The target is a CMP/dCMP-type deaminase domain-containing protein.

Target sequence: MITKNKPRIDKVNYYLDIAETVLERCTCLRRKFGAVIVKNDEIISTGYAGAPRGRKNCNELGYCAREKMQIPRGERYEMCRSVHAEQNAIISAARRDLIDSTLYLVGKEAIDDSYVKNANPCILCKRFILNAGIKEVIIRKDKNNYEVINTKTYIDNDESLDEKFGY

Starting binder sequence: NRDERILRRLLRRLERAEREGDPEDARRALDLLVVRLALALAARNGLGHSFIFNARDPRMWERIVEHGPRSPVFQRAARRQLRRRQ

Modelled complex:
């Protein structure tokens, strides 16, 4: 066995790996998302996308409601019957533990397990992230690369004022 | 099953890291074990996606100690985390 001298994974990719473990439970037929919230080098909470408690998950239904309604990707997120990974992670923690924390997000395409290239919180999740007091969002691009987003940019770039339907 | 095989592999990783004095890898193995155990416990109890992992809640750690592997190494590591929250 030759694993003794492997380089140590950096701390950001470490937490992204944990978020990637979380998304294994996601029940969406299209894209799987997992989130981990960290503060002071401690995991505060986790969340993955899925139907609200008590409702059938989309993998139990066998179809995606948005596709059946022919809703284009990137629009009308409220028409998805799932609670998003970010939202589930946020509701699982006390607000005082969320202030100034970092949210790690990973998305994978369900069909081939490739990373979602333009993964980003939807407009609705950005509002939750702001009111939770989360300082940073870190999104995996591929196994070793990620984007770091200061949530002040969500304040400065108010998408709710854009001329886009659905958000 | 696959989940059981992954848990056994992570447990062996934790045990190796503790034996070899690699505290960073031991912590990484423990975190992955605990996240997977919490997800499995939530699924078994019908809690779904919003599982009970909360690092600040000693009751989560009590359940991890109660339901986790009997390995002395795992039990010491988990009880240490519980004590930090009490």
């Amino acid at each position: 066995m030759i694993t003794k001298n492997k380089p140590r994974i950096d701390k950001v990719n470490y937490y992204l790996d944990i978020a990637e473990t979380v998304l294994e439970r996601c029940t969406c037929l299209r894209r799987k998302f997992g989130a981990v919230i960290v503060k002071n080098d401690e995991i505060i909470s986790t969340g993955y996308a899925g139907a609200p408690r008590g409702r059938k998950n989309c993998n139990e239904l066998g179809y995606c409601a948005r596709e059946k309604m022919q809703i284009p990707r990137g629009e009308r997120y409220e028409m998805c019957r799932s609670v998003h990974a970010e939202q589930n992670a946020i509701i699982s923690a006390a607000r005082r533990d969320l202030i100034d924390s970092t949210l790690y997000l990973v998305g994978k395409e369900a069909i081939d397990d490739s990373y979602v290239k333009n993964a980003n919180p939807c407009i609705l999740c950005k509002r939750f992230i702001l009111n939770a007091g989360i300082k940073e969002v870190i999104i995996r691009k591929d196994k070793n690369n990620y984007e770091v987003i200061n949530t002040k940019t969500y304040i400065d770039n108010d998408e709710s004022l854009d001329e886009k339907f659905g958000y | 099953n696959r989940d059981e095989r992954i848990l056994r592999r992570l447990l062996r990783r934790l045990e190796r890291a503790e034996r070899e004095g690699d505290p960073e890898d031991a912590r990484r193995a423990l975190d992955l074990l605990v996240v997977r155990l919490a997800l499995a416990l939530a699924a078994r109890n019908g809690l779904g996606h919003s599982f009970i992992f909360n690092a600040r809640d000693p009751r989560m750690w009590e359940r991890i100690v109660e339901h986790g592997p009997r390995s002395p190494v795992f039990q010491r590591a988990a009880r240490r985390q519980l004590r930090r929250r009490q």

All the structures here are computer models, and every effect on binding was predicted from those models rather than measured.

The first design made the mutation L32A in the binder's second helix, where the leucine only grazed the target's I18 and T21. Computed binding went up. The alanine was also a marginal contact, lying near the target's Y14 and I18, and the binder's A55 stopped packing against the target's E42. These contacts do not explain the gain, though a smaller side chain may let the helix settle more comfortably. This became the working design, the baseline for further mutations.

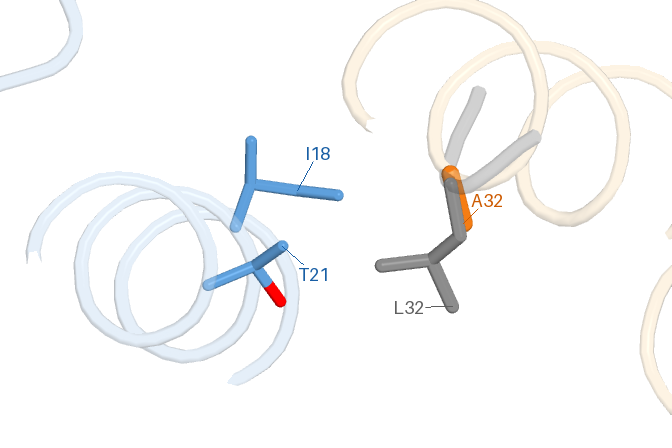
L32A beside the target's I18 and T21, with the old side chain in gray, the new one in orange and target residues in blue. Each close-up shows one of several predicted models, with close polar atoms joined by dashes; the text goes by what most predictions agree on, which may be fewer bonds.

Next came D25W and R28F together, in the same helix. The binder's D25 had formed a salt bridge with the target's R8, while R28 lay against the target's R8 and Y14 and hydrogen bonded to the backbone of I9. The pair was predicted to bind more weakly. Both aromatic rings found something to rest on, W25 on the target's I9 and F28 on I9, K11 and Y14. However, the salt bridge and the bond to I9 disappeared, as did a hydrogen bond from the binder's D31 to Y14. The extra packing probably did not repay the lost polar contacts, although the cost cannot be assigned to either mutation. Both were dropped.

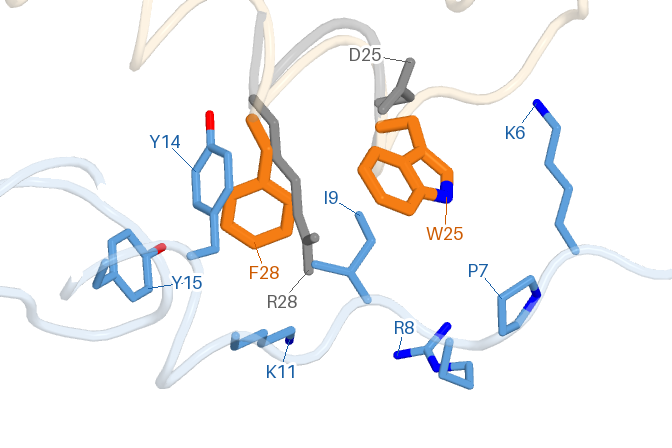
D25W and R28F, with target residues including R8, I9, K11 and Y14.

R56Q changed a binder loop residue that made salt bridges with the target's E42 and D97 and packed against I44. Computed binding stayed about the same. The glutamine kept only the packing on I44, while the binder's R84 picked up a salt bridge to E42, which may have offset the loss. A positive charge at position 56 therefore seemed dispensable, but with nothing gained, the working design kept its arginine.

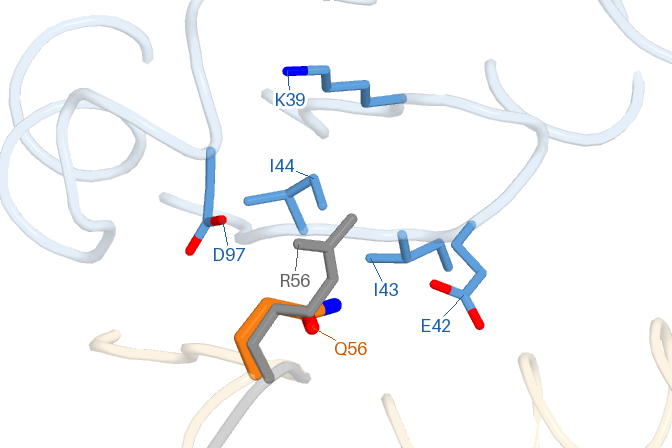
R56Q, with the target's E42, I44 and D97 among the residues drawn.

Another design combined H49S and F53N. The binder's H49, in a loop, had rested on the target's Y48, and F53, in the strand that follows, had covered the target's I43, S45 and T46. Predicted binding fell sharply, and the model could not place the binder with any confidence. That left no trustworthy new contacts to read. Replacing both rings with small polar groups plausibly removed too much packing surface, but either mutation could have been responsible, and neither was kept.

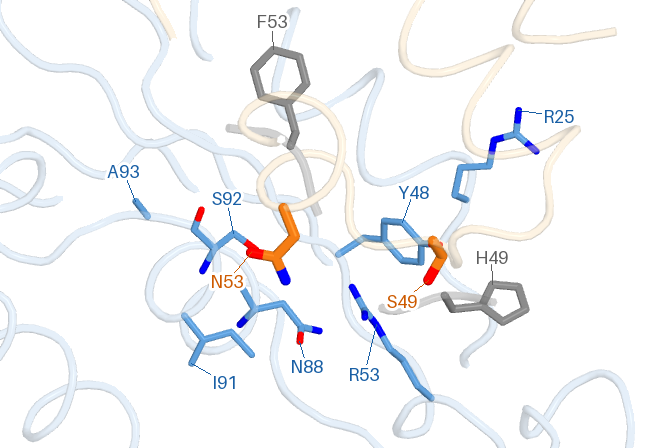
H49S and F53N laid onto the earlier design's pose, near target residues including Y48, R53, N88 and S92.

A40W put the largest side chain at a spot in the second helix where alanine had made only slight contact with the target's R25. This design was predicted to bind far more weakly and had no reliable binding pose. There may be no room for tryptophan here, either against the target or within the binder's own fold. The alanine stayed.

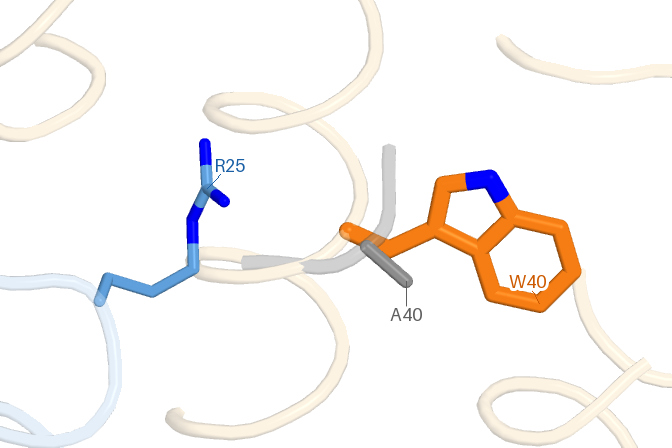
A40W and the target's R25.

R56V returned to the binder arginine that reached the target's E42, I44 and D97. Computed binding went down steeply, again without a dependable model of the complex. Since glutamine had been tolerated, the missing charge alone is an unlikely explanation. Valine is short, branched close to the backbone and unable to hydrogen bond through its side chain, so it may lack the reach and polarity this site prefers. It was discarded.

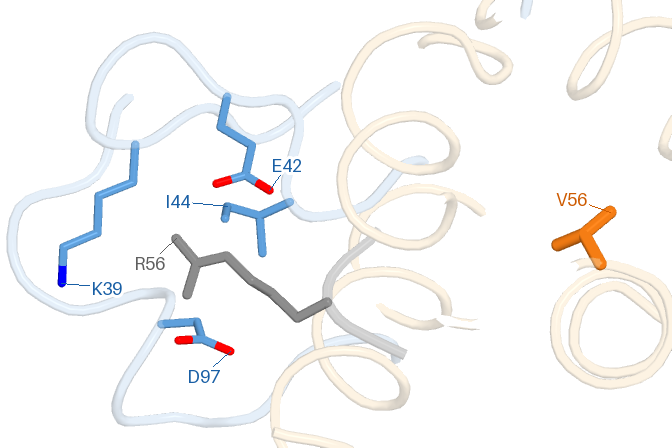
R56V laid onto the earlier design's pose, with the target's K39, E42, I44 and D97.

The next design removed side chains with S50G and I52G. The binder's S50, in the loop, had brushed the target's R53 and N88, and I52, in the strand, had packed on the target's R53 and S92. Together the mutations were predicted to boost binding. G50 now hydrogen bonded through its backbone to the backbone of the target's Y48 and also to N88, while G52 sat in light contact with T46, G47 and S92. Elsewhere, the binder's L39 gained packing on the target's V22, and F53 lost its contact with S45. Glycine takes little space and allows unusual backbone angles, so the pair probably let this segment lie close enough for its main chain to bond with the target. Their separate contributions are unknown, and both entered the working design.

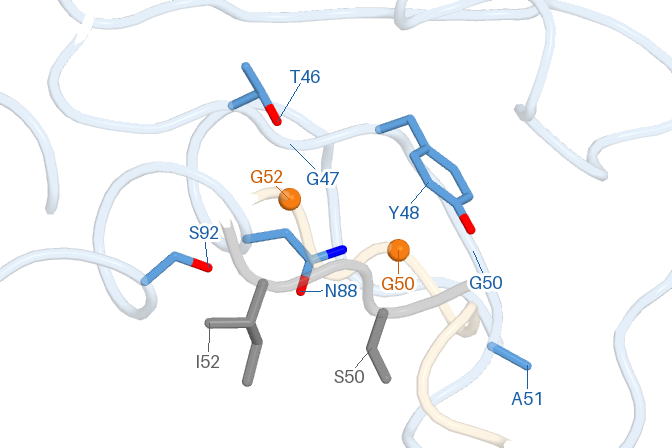
S50G and I52G, with target residues including T46, G47, Y48, N88 and S92.

R36L and G50F were then tried together. In the second helix, the binder's R36 had packed on the target's T21 and formed a salt bridge with the target's E24, while G50 made its backbone bonds to Y48 and N88. The predicted result was a large loss of binding. L36 was left skimming T21 with no salt bridge, and F50 skimmed N88 without the glycine's hydrogen bonds. A new salt bridge between the binder's D3 and the target's R25 was evidently not enough to compensate. Each mutation had traded polar contacts for a hydrophobic group with little to pack against, so both were plausible causes, and both were left behind.

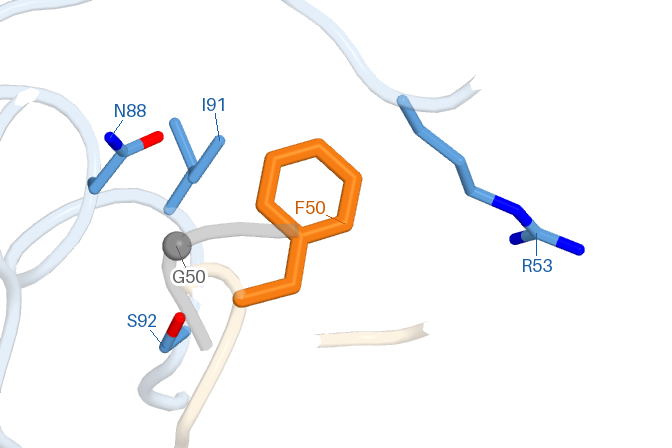
G50F near the target's R53, N88, I91 and S92, with the old binder laid onto the new pose.

V35Y enlarged a residue of the second helix that packed against the target's I18. Computed binding dropped heavily, and no convincing pose emerged. Valine against isoleucine is a compact hydrophobic pairing, and a tyrosine ring may simply be too big for the space. The working design kept V35.

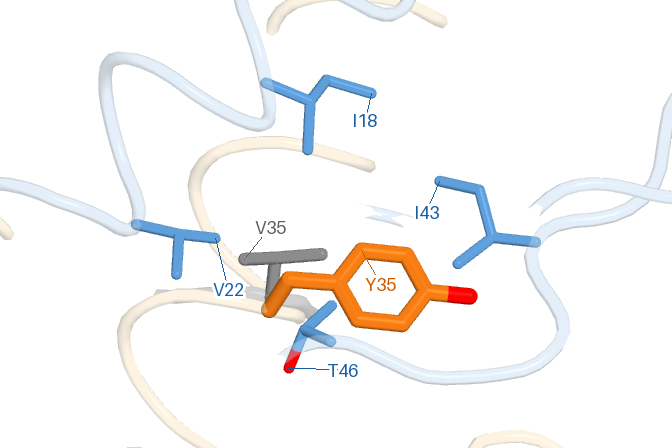
V35Y among the target's I18, V22, I43 and T46.

R56A cut back the binder arginine that bridged to the target's E42 and D97 and lay on I44. It was predicted to diminish binding greatly. The alanine hardly reached I44 or D97, the salt bridges were gone, and farther away the binder's R28 and L39 lost their packing on the target's R8 and V22, respectively. As with valine, a short nonpolar side chain seemed unable to do this position's job, and the mutation was set aside.

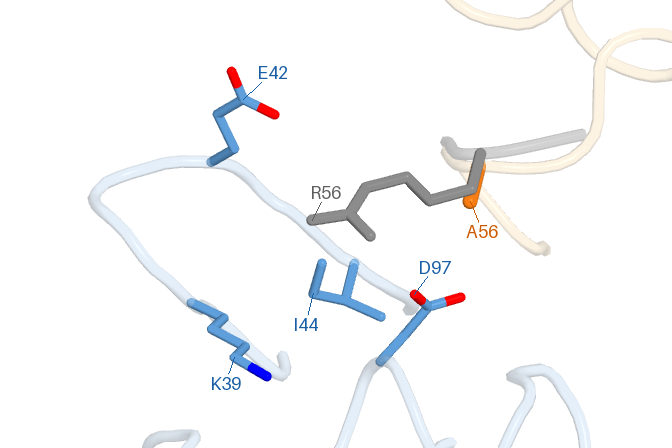
R56A with the target's K39, E42, I44 and D97.

With V35R, the binder valine resting on the target's I18 became a long, charged residue. This design was predicted to bind much more weakly, and its position on the target was uncertain. Burying a charge beside I18 would be costly, but the uncharged tyrosine had also fared badly, so excess size is the simpler explanation for both. Valine was retained.

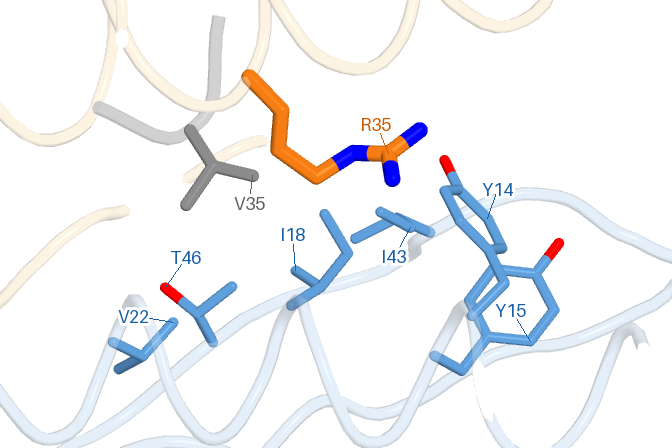
V35R laid onto the earlier design's pose, with target residues including I18, V22, I43 and T46.

G50F was next made on its own, replacing the binder glycine whose backbone bonded to the target's Y48 and N88. Computed binding went down. The phenylalanine made only a glancing contact with Y48 and those hydrogen bonds were lost, although the neighboring F51 gained packing on the target's R53. A bulky residue here likely keeps the loop from making its close backbone approach. The drop was smaller than with R36L included, which suggests that losing R36 had carried its own cost. G50 stayed.

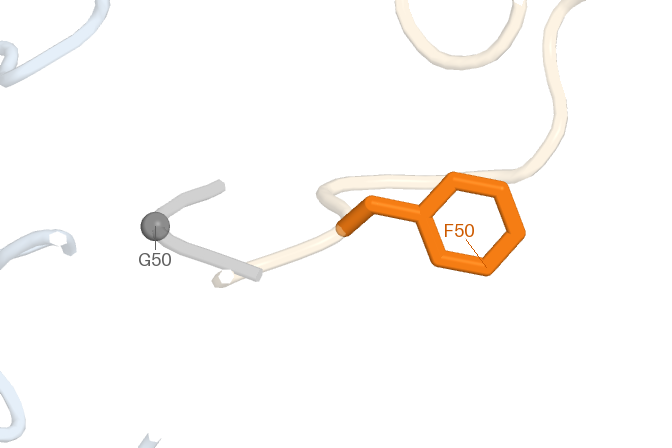
G50F with the old binder laid onto the new pose and no target residue near enough to be drawn.

R56Q was revisited, now in a working design that contained G50 and G52. The arginine still formed salt bridges with the target's E42 and D97 and packed on I44. This time the design was predicted to bind more tightly. Q56 kept the I44 packing and hydrogen bonded to the target's E42 and the backbone of I43. The binder's F51 also gained a backbone-to-backbone bond with the target's Y48 and packing on N88, while the bond between the binder's D31 and the target's Y14 was lost. The glycines may have seated this segment so that glutamine's amide could reach partners it had missed before, which would explain why the same mutation had different effects. Q56 joined the working design.

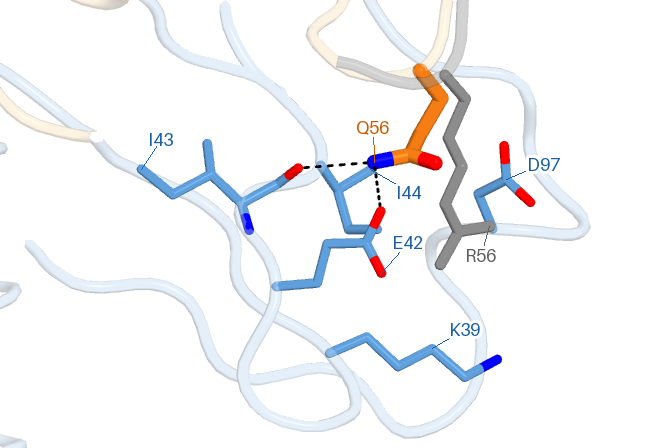
R56Q in the glycine-containing design, with target residues including E42, I43, I44 and D97.

D31L and L39Y were paired in the second helix. The binder's D31 had packed against the target's I43, and L39 against V22, R25 and Y48. Computed binding declined. Both new residues kept those partners, and Y39 even added a hydrogen bond to the target's T46, but the binder's F53 lost a backbone hydrogen bond to that same threonine. The tyrosine may have competed with the strand for T46, though the contacts give no clear answer and D31L could also have contributed. Neither was adopted.

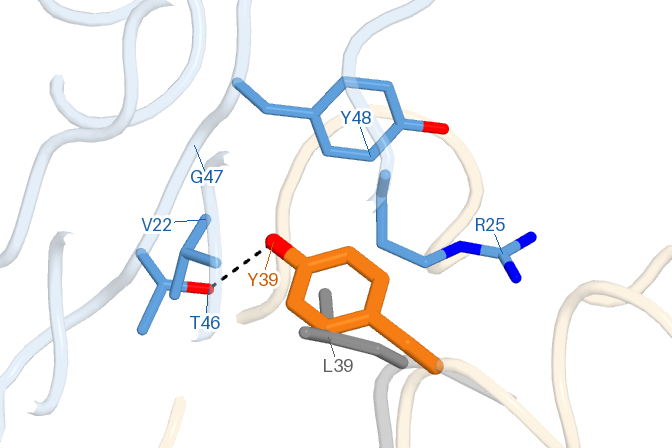
L39Y with the target's V22, R25, T46, G47 and Y48.

R27E reversed the charge of a residue in the second helix that hydrogen bonded to the backbone of the target's D41. The mutation was predicted to diminish binding. E27 lost that bond and made only faint contact with the target's Y14 and D41. The binder's D31 regained its bond to Y14 and G50 its bond to N88, but F51 gave up its contacts with Y48 and N88. Glutamate cannot donate a hydrogen bond as arginine does, and it was probably unwelcome near the acidic D41. R27 was kept.

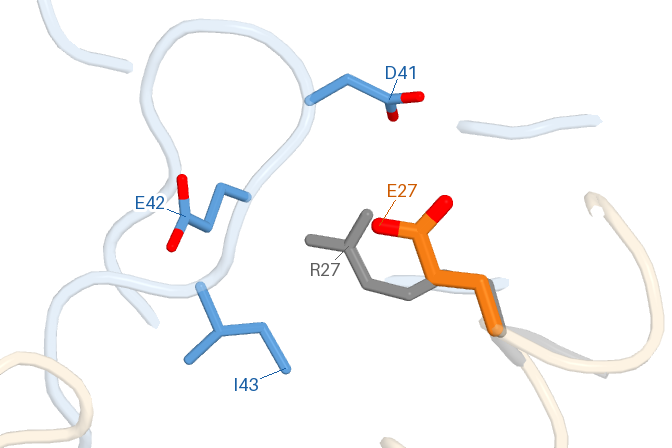
R27E beside the target's D41, E42 and I43.

The best design overall carried L32A, S50G, I52G and R56Q. It was predicted to bind far more tightly than the starting binder, and its interface was modelled with confidence.

Final binder sequence: NRDERILRRLLRRLERAEREGDPEDARRALDALVVRLALALAARNGLGHGFGFNAQDPRMWERIVEHGPRSPVFQRAARRQLRRRQ

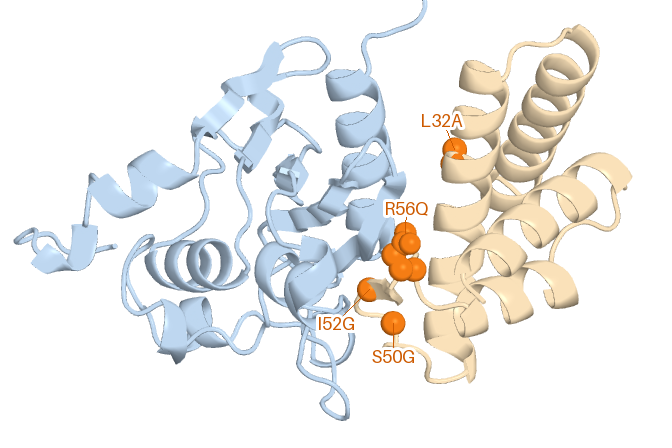
The final complex, with the target in pale blue, the binder in pale orange and the side chains that differ from the start as orange spheres.

Along the binder's second helix, the predictions favor modestly sized side chains against the target's helical face: V35 on the target's I18, L39 on V22, R25 and Y48, and alanine at binder positions 32 and 40. Polar residues flank this patch. The binder's R27 bonds to the backbone of the target's D41, R28 to the backbone of I9, and R36 pairs with the target's E24, while the binder's D22 and E24 meet the target's R8. The predictions argue against large residues at 35 or 40 and a negative charge at 27. Hydrophobic replacements at 25, 28 and 36 also fared poorly, though they were tried only in pairs of mutations.

Along the binder's loop and strand, the predictions favor a close fit that lets its backbone bond with the target's I44, T46 and Y48. That means glycines at 50 and 52, with the rings of H49, F51 and F53 retained for packing, and no bulky side chain at 50. Position 56 is best served by a long polar residue, preferably glutamine once the glycines are in place, which can lie on the target's I44 and hydrogen bond to E42 and the backbone of I43. Short nonpolar residues there are to be avoided, and the binder's R84 and R85 can supply the positive charge that pairs with the target's E42.